Designing a nanobody against the mannitol-specific EIIB domain of Mycoplasma pneumoniae

The target is the PTS EIIB type-2 domain of the PTS system mannitol-specific EIICB component: SQVTFVCDAGMGSSTMGAAIFRKELKNQNIEDITVINKAIVDLKDEKVIITISQLYDRVKAKRADATIYTINQFLDKQGYLTIIEKIKNEKN

The starting binder is a 124-residue nanobody (VHH): QVQLQESGGGLVQAGGSLRLSCTTSGFTSNNYVLSWFRQAPGEEREFVGAIDVEEDVTDYADSVKGRFTISRDNAKNTFYLQMNSLKTEDTAVYYCAKLSPSSEHWRAENVDYWGQGTQVTVSS

Computed backbone of the complex, before any changes:
Amino acid sequence: SQVTFVCDAGMGSSTMGAAIFRKELKNQNIEDITVINKAIVDLKDEKVIITISQLYDRVKAKRADATIYTINQFLDKQGYLTIIEKIKNEKN
Amino acid sequence: QVQLQESGGGLVQAGGSLRLSCTTSGFTSNNYVLSWFRQAPGEEREFVGAIDVEEDVTDYADSVKGRFTISRDNAKNTFYLQMNSLKTEDTAVYYCAKLSPSSEHWRAENVDYWGQGTQVTVSS
């Protein structure tokens, strides 16, 4: 499966946030999730998205049928732990 | 008082290596981003790389990825920029900088604190 980190442009904290998320997936031995980064303008058919709260409305407008998880800032390990648990529970 | 002090700049031939150091003081938490920016003559300061101190993860500009590495020595309150395979276009004043973990973009306008800079000159 795929989780897409979404930002509004270029180089920034979302790349580092994705790295934190990948590190936690590895720590939990979760190997079936691919993590990628995209700008909002590049969204097309992504099904599971992580973004920050201030971008939620713009992301939802582009991907109304996706599952969108939000965090307050991309450098938020506790937020990613919570999201991982939600993803695991939905697979049950 | 937050302070950042760079050292290690100098003249190096293309293809060579150089390690910059940034000594930090006055920080009251581990929840911040340490970064390197550089400024060539007539240019704006551009992002080089960053490390999130709490999670110890890094991010780099595409122009330096694979050639530059950021590391830390917590016992010395110092972080480093190891620069390998240097090119003449790497010539610049290099600044260490502190960014808030809430920054969405690694841009100079979002820097909380700057060091004074250290000159790196790469000759052909």
């Amino acid at each position: 499966s795929q989780v897409t980190f979404v930002c509004d442009a270029g180089m920034g904290s979302s790349t580092m946030g994705a790295a934190i998320f990948r590190k936690e997936l590895k720590n939990q031995n979760i190997e079936d999730i691919t993590v990628i980064n995209k700008a909002i303008v590049d969204l097309k058919d992504e099904k599971v998205i992580i973004t920050i709260s201030q971008l939620y409305d713009r992301v939802k407008a582009k991907r109304a049928d996706a599952t969108i998880y939000t965090i307050n800032q991309f450098l938020d390990k506790q937020g990613y732990l919570t999201i991982i648990e939600k993803i695991k529970n939905e697979k049950n | 008082q937050v302070q950042l002090q760079e050292s290690g700049g100098g003249l190096v031939q293309a293809g060579g290596s150089l390690r910059l150091s940034c000594t930090t003081s006055g920080f009251t938490s581990n929840n911040y981003v340490l970064s390197w920016f550089r400024q060539a003559p007539g240019e704006e300061r551009e992002f080089v790389g960053a490390i999130d101190v709490e999670e110890d993860v890094t991010d780099y500009a595409d122009s330096v990825k694979g050639r530059f590495t950021i590391s830390r020595d917590n016992a010395k309150n110092t972080f480093y920029l190891q620069m390998n395979s240097l090119k003449t276009e790497d010539t610049a004043v290099y600044y260490c900088a502190k960014l808030s973990p809430s920054s969405e973009h690694w841009r100079a306008e979002n820097v909380d604190y700057w060091g004074q800079g250290t000159q790196v000159t790469v000759s052909s």

The site spans the target's D8 to M11 loop, a helical stretch from G12 to E24, strand residue I52, and the segment from N72 to K77. The binder's CDR2 lies against the helix, while its CDR3 reaches the loop, the helix's first turn and target L75. Numbering runs sequentially along each chain and follows no antibody scheme. All structures and binding effects here are computed, and would need confirming by experiment. Each mutant is built on the best design so far, called the baseline, and compared with it.

1. Computationally, the binder carrying P101V/H105Y binds comparably to the baseline, and neither replacement is kept. In CDR3, valine preserves proline's contact with target L75. Tyrosine gives up histidine's hydrogen bond to target D8 and rests against target G10 and M11, apparently an even trade.

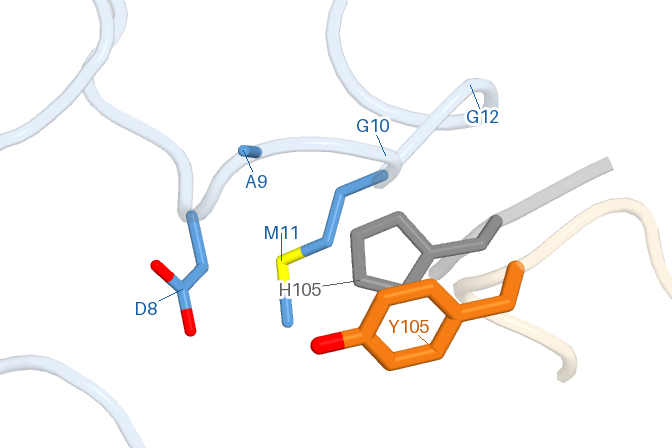
H105Y beside target D8 to G12, with the old side chain gray, the new one orange and target residues blue. Dashes in these pictures mark polar contacts in a single prediction; the text follows the consensus of the predictions, so the two can differ.

2. The W106S mutant is predicted to be less able to bind than the baseline, and is dropped. This CDR3 tryptophan covers target M11, G12, S13 and M16. Serine hydrogen-bonds to the backbone of target G10 and G12, but is probably too small to make up for the lost coverage.

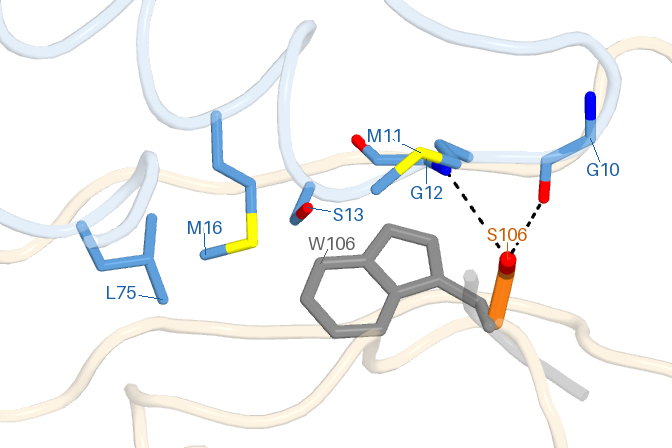
W106S with target G10 to S13, M16 and L75.

3. With I51F/V57L in place, the binder falls far below the baseline in the predictions, so both CDR2 replacements are discarded. I51 only grazes target M16, whereas V57 sits against target M16, A19 and I20. The mutant cannot be placed reliably on the target, leaving no contacts to explain the loss or assign it to either replacement.

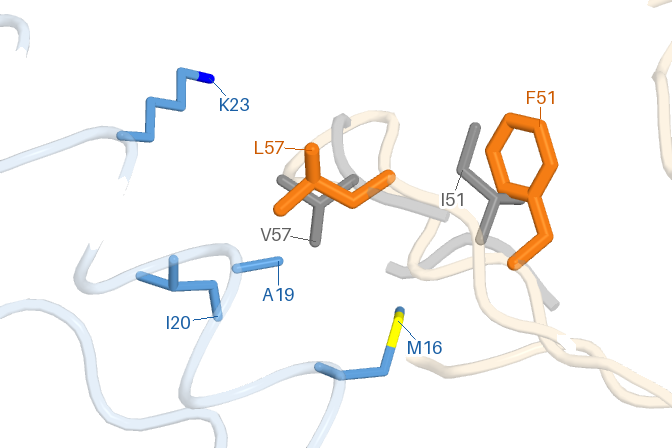
I51F/V57L with target M16, A19, I20 and K23.

4. The binder carrying H105Y alone is computed to bind about as well as the baseline, which stays unchanged. Again the hydrogen bond to target D8 gives way to contact with target G10 and M11, supporting the idea that the two arrangements are of similar value.

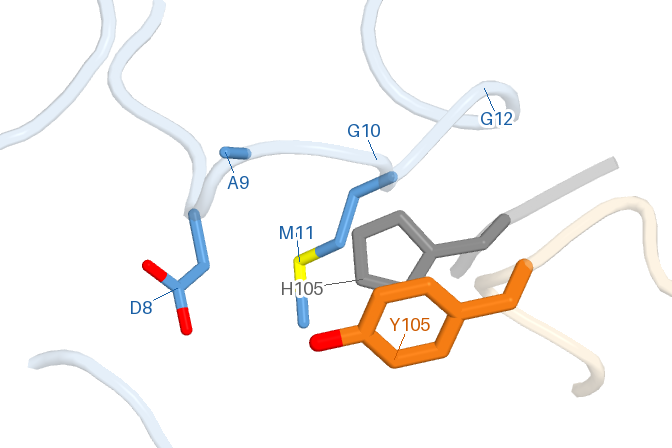
H105Y beside target D8 to G12.

5. The D52Y mutant is predicted to bind far better, and becomes the baseline. In CDR2, aspartate touches target M16, while tyrosine spans target I20 and L75. The likely benefit is that an aromatic ring suits these hydrophobic side chains better than a carboxylate, which is costly to withdraw from water.

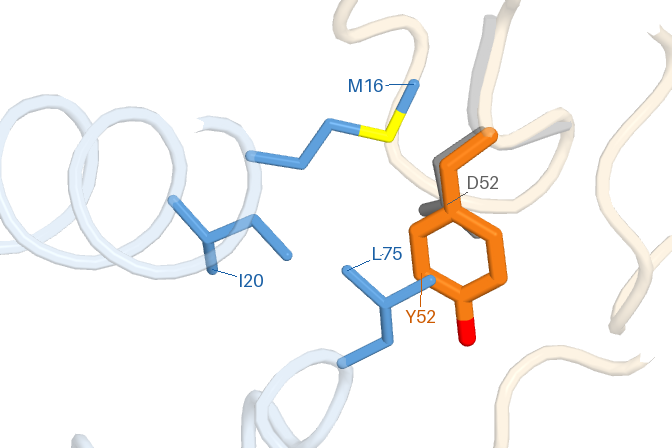
D52Y with target M16, I20 and L75.

6. With V33A in place, the modelled binder underperforms the baseline by a wide margin, so valine stays. Either residue at this CDR1 position only brushes target L75, so direct contact does not explain the result. Elsewhere, binder V57 and D59 both lose target M16, and binder E55 moves its salt bridge from target K23 to K77. Valine may therefore help support CDR2.

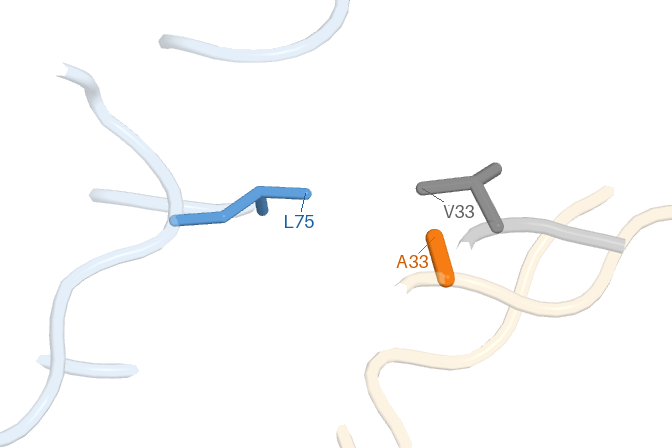
V33A with target L75.

7. Computationally, the W106R mutant binds comparably to the baseline, and tryptophan is retained. Arginine lies against target G12 but lacks the ring's contacts with target M11, S13 and M16, while binder E104 picks up target M11. Its long side chain may fill space that serine cannot, although the two were tried on different baselines.

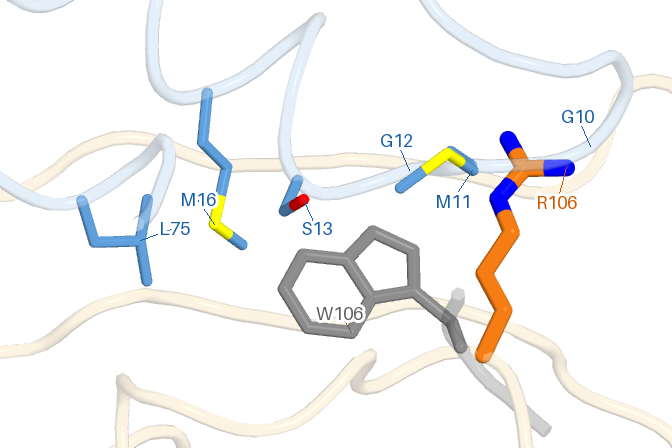
W106R with target G10 to S13, M16 and L75.

8. I51V is expected to leave the binder just as able to bind, and is not adopted. Both side chains make only glancing contact with target M16. Binder E55 loses its salt bridge to target K23 at no evident cost, suggesting that this pairing is dispensable.

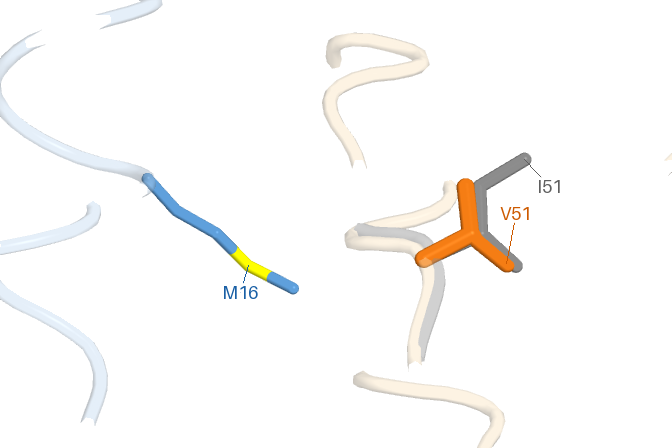
I51V with target M16.

9. With V57F/H105R in place, predicted binding is far worse than the baseline's, and the pair is rejected. Phenylalanine keeps valine's contacts with target A19 and I20 but loses target M16. Arginine turns histidine's hydrogen bond with target D8 into a salt bridge. A bulky ring may fit the helix poorly, but neither replacement is tested alone.

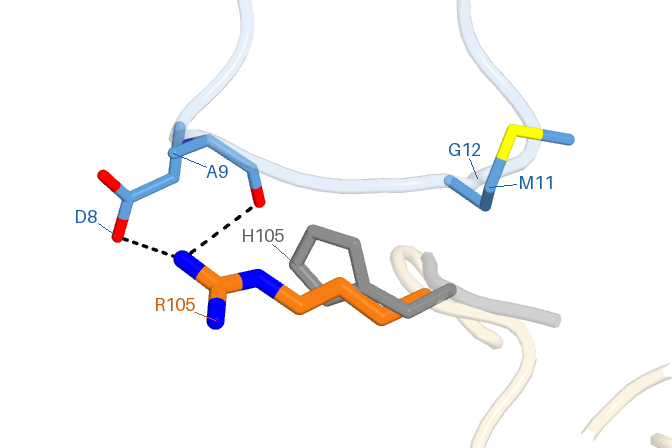
H105R with target D8, A9, M11 and G12.

10. The binder carrying Y52W is computed to bind slightly less well than the baseline, so tyrosine remains. Both rings reach target I20 and L75, but with tryptophan, binder E55 loses target I20 and binder V57 loses target A19. The larger ring may nudge its neighbours off the helix.

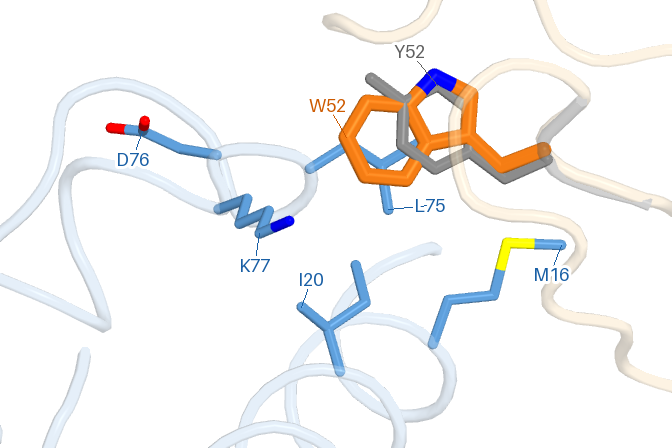
Y52W with target M16, I20 and L75 to K77.

11. The H105Y/N110D mutant is predicted to bind slightly better, and both replacements enter the baseline. Tyrosine exchanges hydrogen bonds to target D8 and A9 for contact with target G10 and M11. Binder E104 gains hydrogen bonds to target G12 and S13 and no longer sits near the like charge of target D8. Position 110, also in CDR3, makes no lasting target contact before or after. H105Y alone was neutral on an earlier baseline, so the gain can be credited only to the pair.

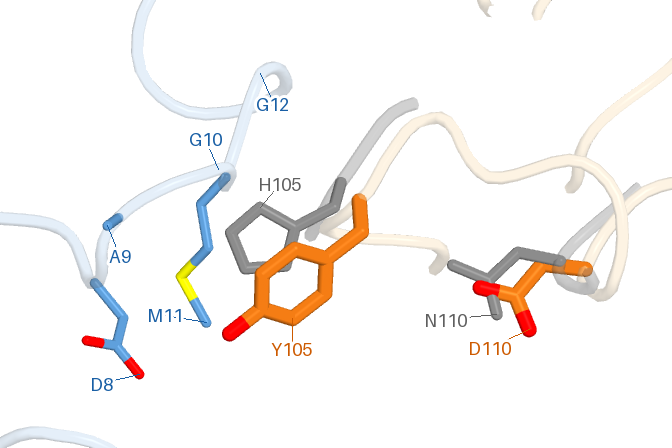
H105Y/N110D with target D8 to G12.

12. With E104R in place, the modelled binder matches the baseline, and glutamate stays. Arginine loses the side-chain hydrogen bond to target S13 and contact with target Q73, but still touches target M11 and I52. Its backbone also keeps the hydrogen bonds to target G12 and S13. Tolerance of a charge reversal suggests that the main chain does much of the work here.

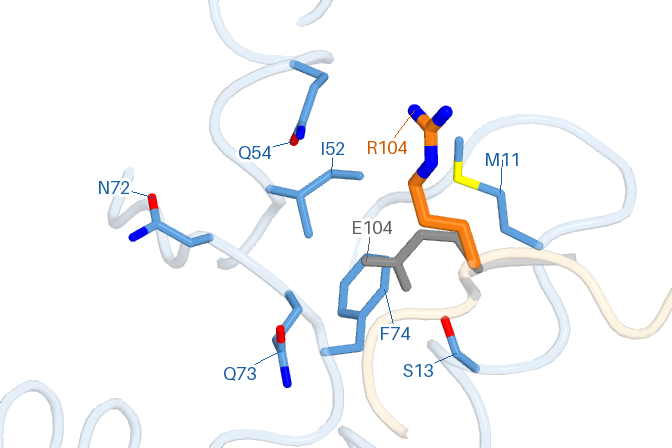
E104R with target M11, S13, I52, Q54 and N72 to F74.

13. Computationally, the binder carrying V33Y/S103Q is level with the baseline, and neither replacement is carried forward. Tyrosine firms up valine's marginal contacts with target M16 and L75, while glutamine, like serine, only skims target S13. Binder Y52 loses target I20 and binder D59 loses target M16, which may cancel any gain.

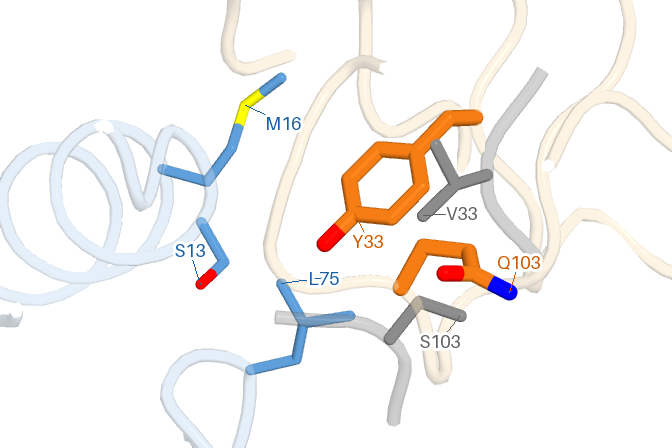
V33Y/S103Q with target S13, M16 and L75.

14. E104V/Y105T is expected to leave binding about the same, so the baseline stands. Valine cannot form glutamate's side-chain hydrogen bond but retains the backbone bonds to target G12 and S13. Threonine meets target G10 and M11 as tyrosine does, so that contact seems not to require a ring.

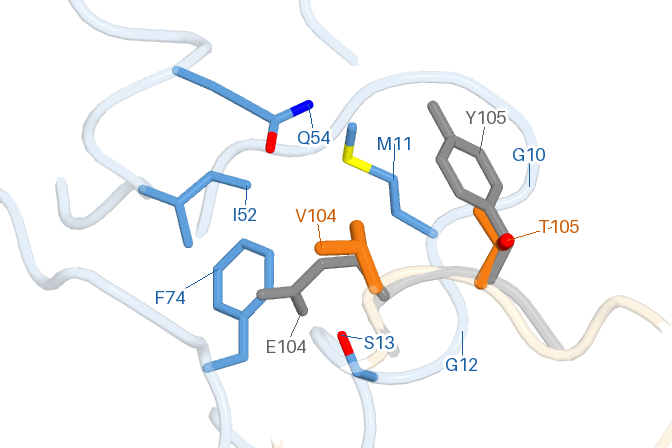
E104V/Y105T with target G10 to S13, I52, Q54 and F74.

15. With S103N in place, the binder slightly outperforms the baseline in the predictions, and the replacement is kept. Neither residue at this CDR3 position does more than graze target S13. Neighbouring binder E104 gains a hydrogen bond to the backbone of target F74, so the benefit may come indirectly through loop shape.

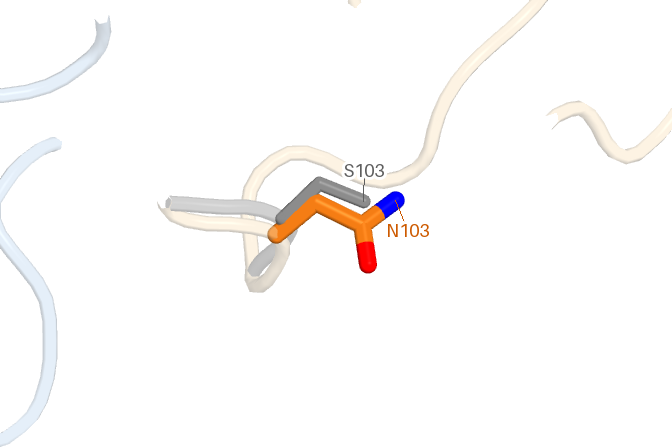
S103N, with no target residue near enough to be drawn.

16. The binder carrying V57I/N103L is computed to bind less well than the baseline, and is set aside. Isoleucine touches the same target residues as valine (M16, A19 and I20), and leucine gains a backbone hydrogen bond to target S13. However, binder E104 loses its side-chain bond to target S13 and its contact with target Q73. Similar losses were tolerated in mutant 12, so the contacts offer no clear explanation, and either replacement could be responsible.

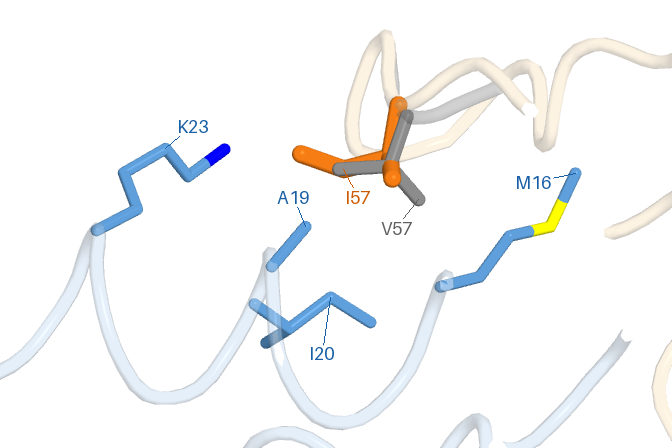
V57I with target M16, A19, I20 and K23.

17. The E104V mutant is predicted to be just as able to bind as the baseline, and is not adopted. Valine sheds contact with target I52 and Q73 and the side-chain hydrogen bonds to target S13 and F74. It keeps target M11 and the backbone bonds to target G12 and S13, again pointing to the main chain.

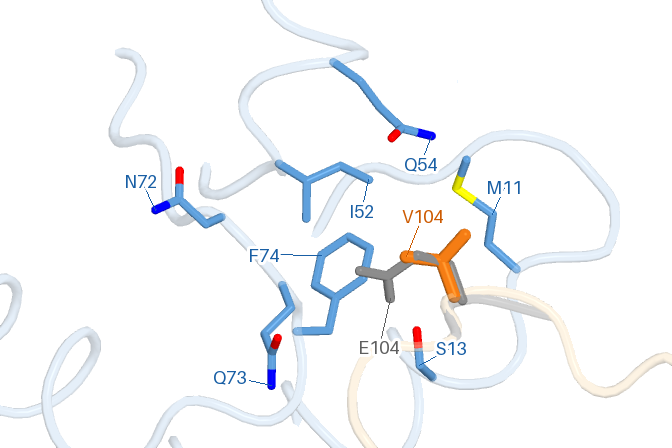
E104V with target M11, S13, I52, Q54 and N72 to F74.

The best design is mutant 15, which carries D52Y/S103N/H105Y/N110D, has a confidently modelled interface and is predicted to bind far better than the start: QVQLQESGGGLVQAGGSLRLSCTTSGFTSNNYVLSWFRQAPGEEREFVGAIYVEEDVTDYADSVKGRFTISRDNAKNTFYLQMNSLKTEDTAVYYCAKLSPSNEYWRAEDVDYWGQGTQVTVSS

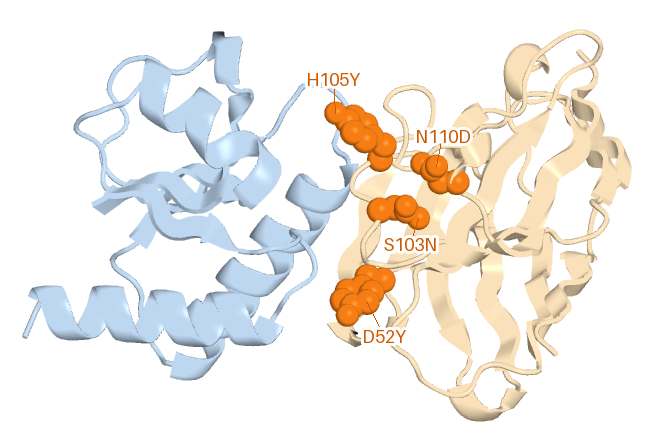
The final complex, with the target pale blue, the binder pale orange and the side chains that differ from the start as orange spheres.

Against this target, the predictions chiefly favor an aromatic side chain at binder position 52, bridging target I20 and L75, with tyrosine slightly ahead of tryptophan. Beside it, binder V57 lies on target M16, A19 and I20. Every mutant that enlarges this valine fares worse, although each also carries another replacement.

In CDR3, the predictions favor a backbone at binder position 104 that hydrogen-bonds to target G12 and S13, whether the side chain is glutamate, arginine or valine. Binder position 106 appears to need a large side chain over the start of the helix, and position 105 can either bond to target D8 or rest on target G10 and M11. S103N and the H105Y/N110D pair add small predicted gains.

The predictions argue against returning binder position 52 to aspartate, cutting W106 down to serine, or shrinking V33 to alanine, even though that valine scarcely meets the target.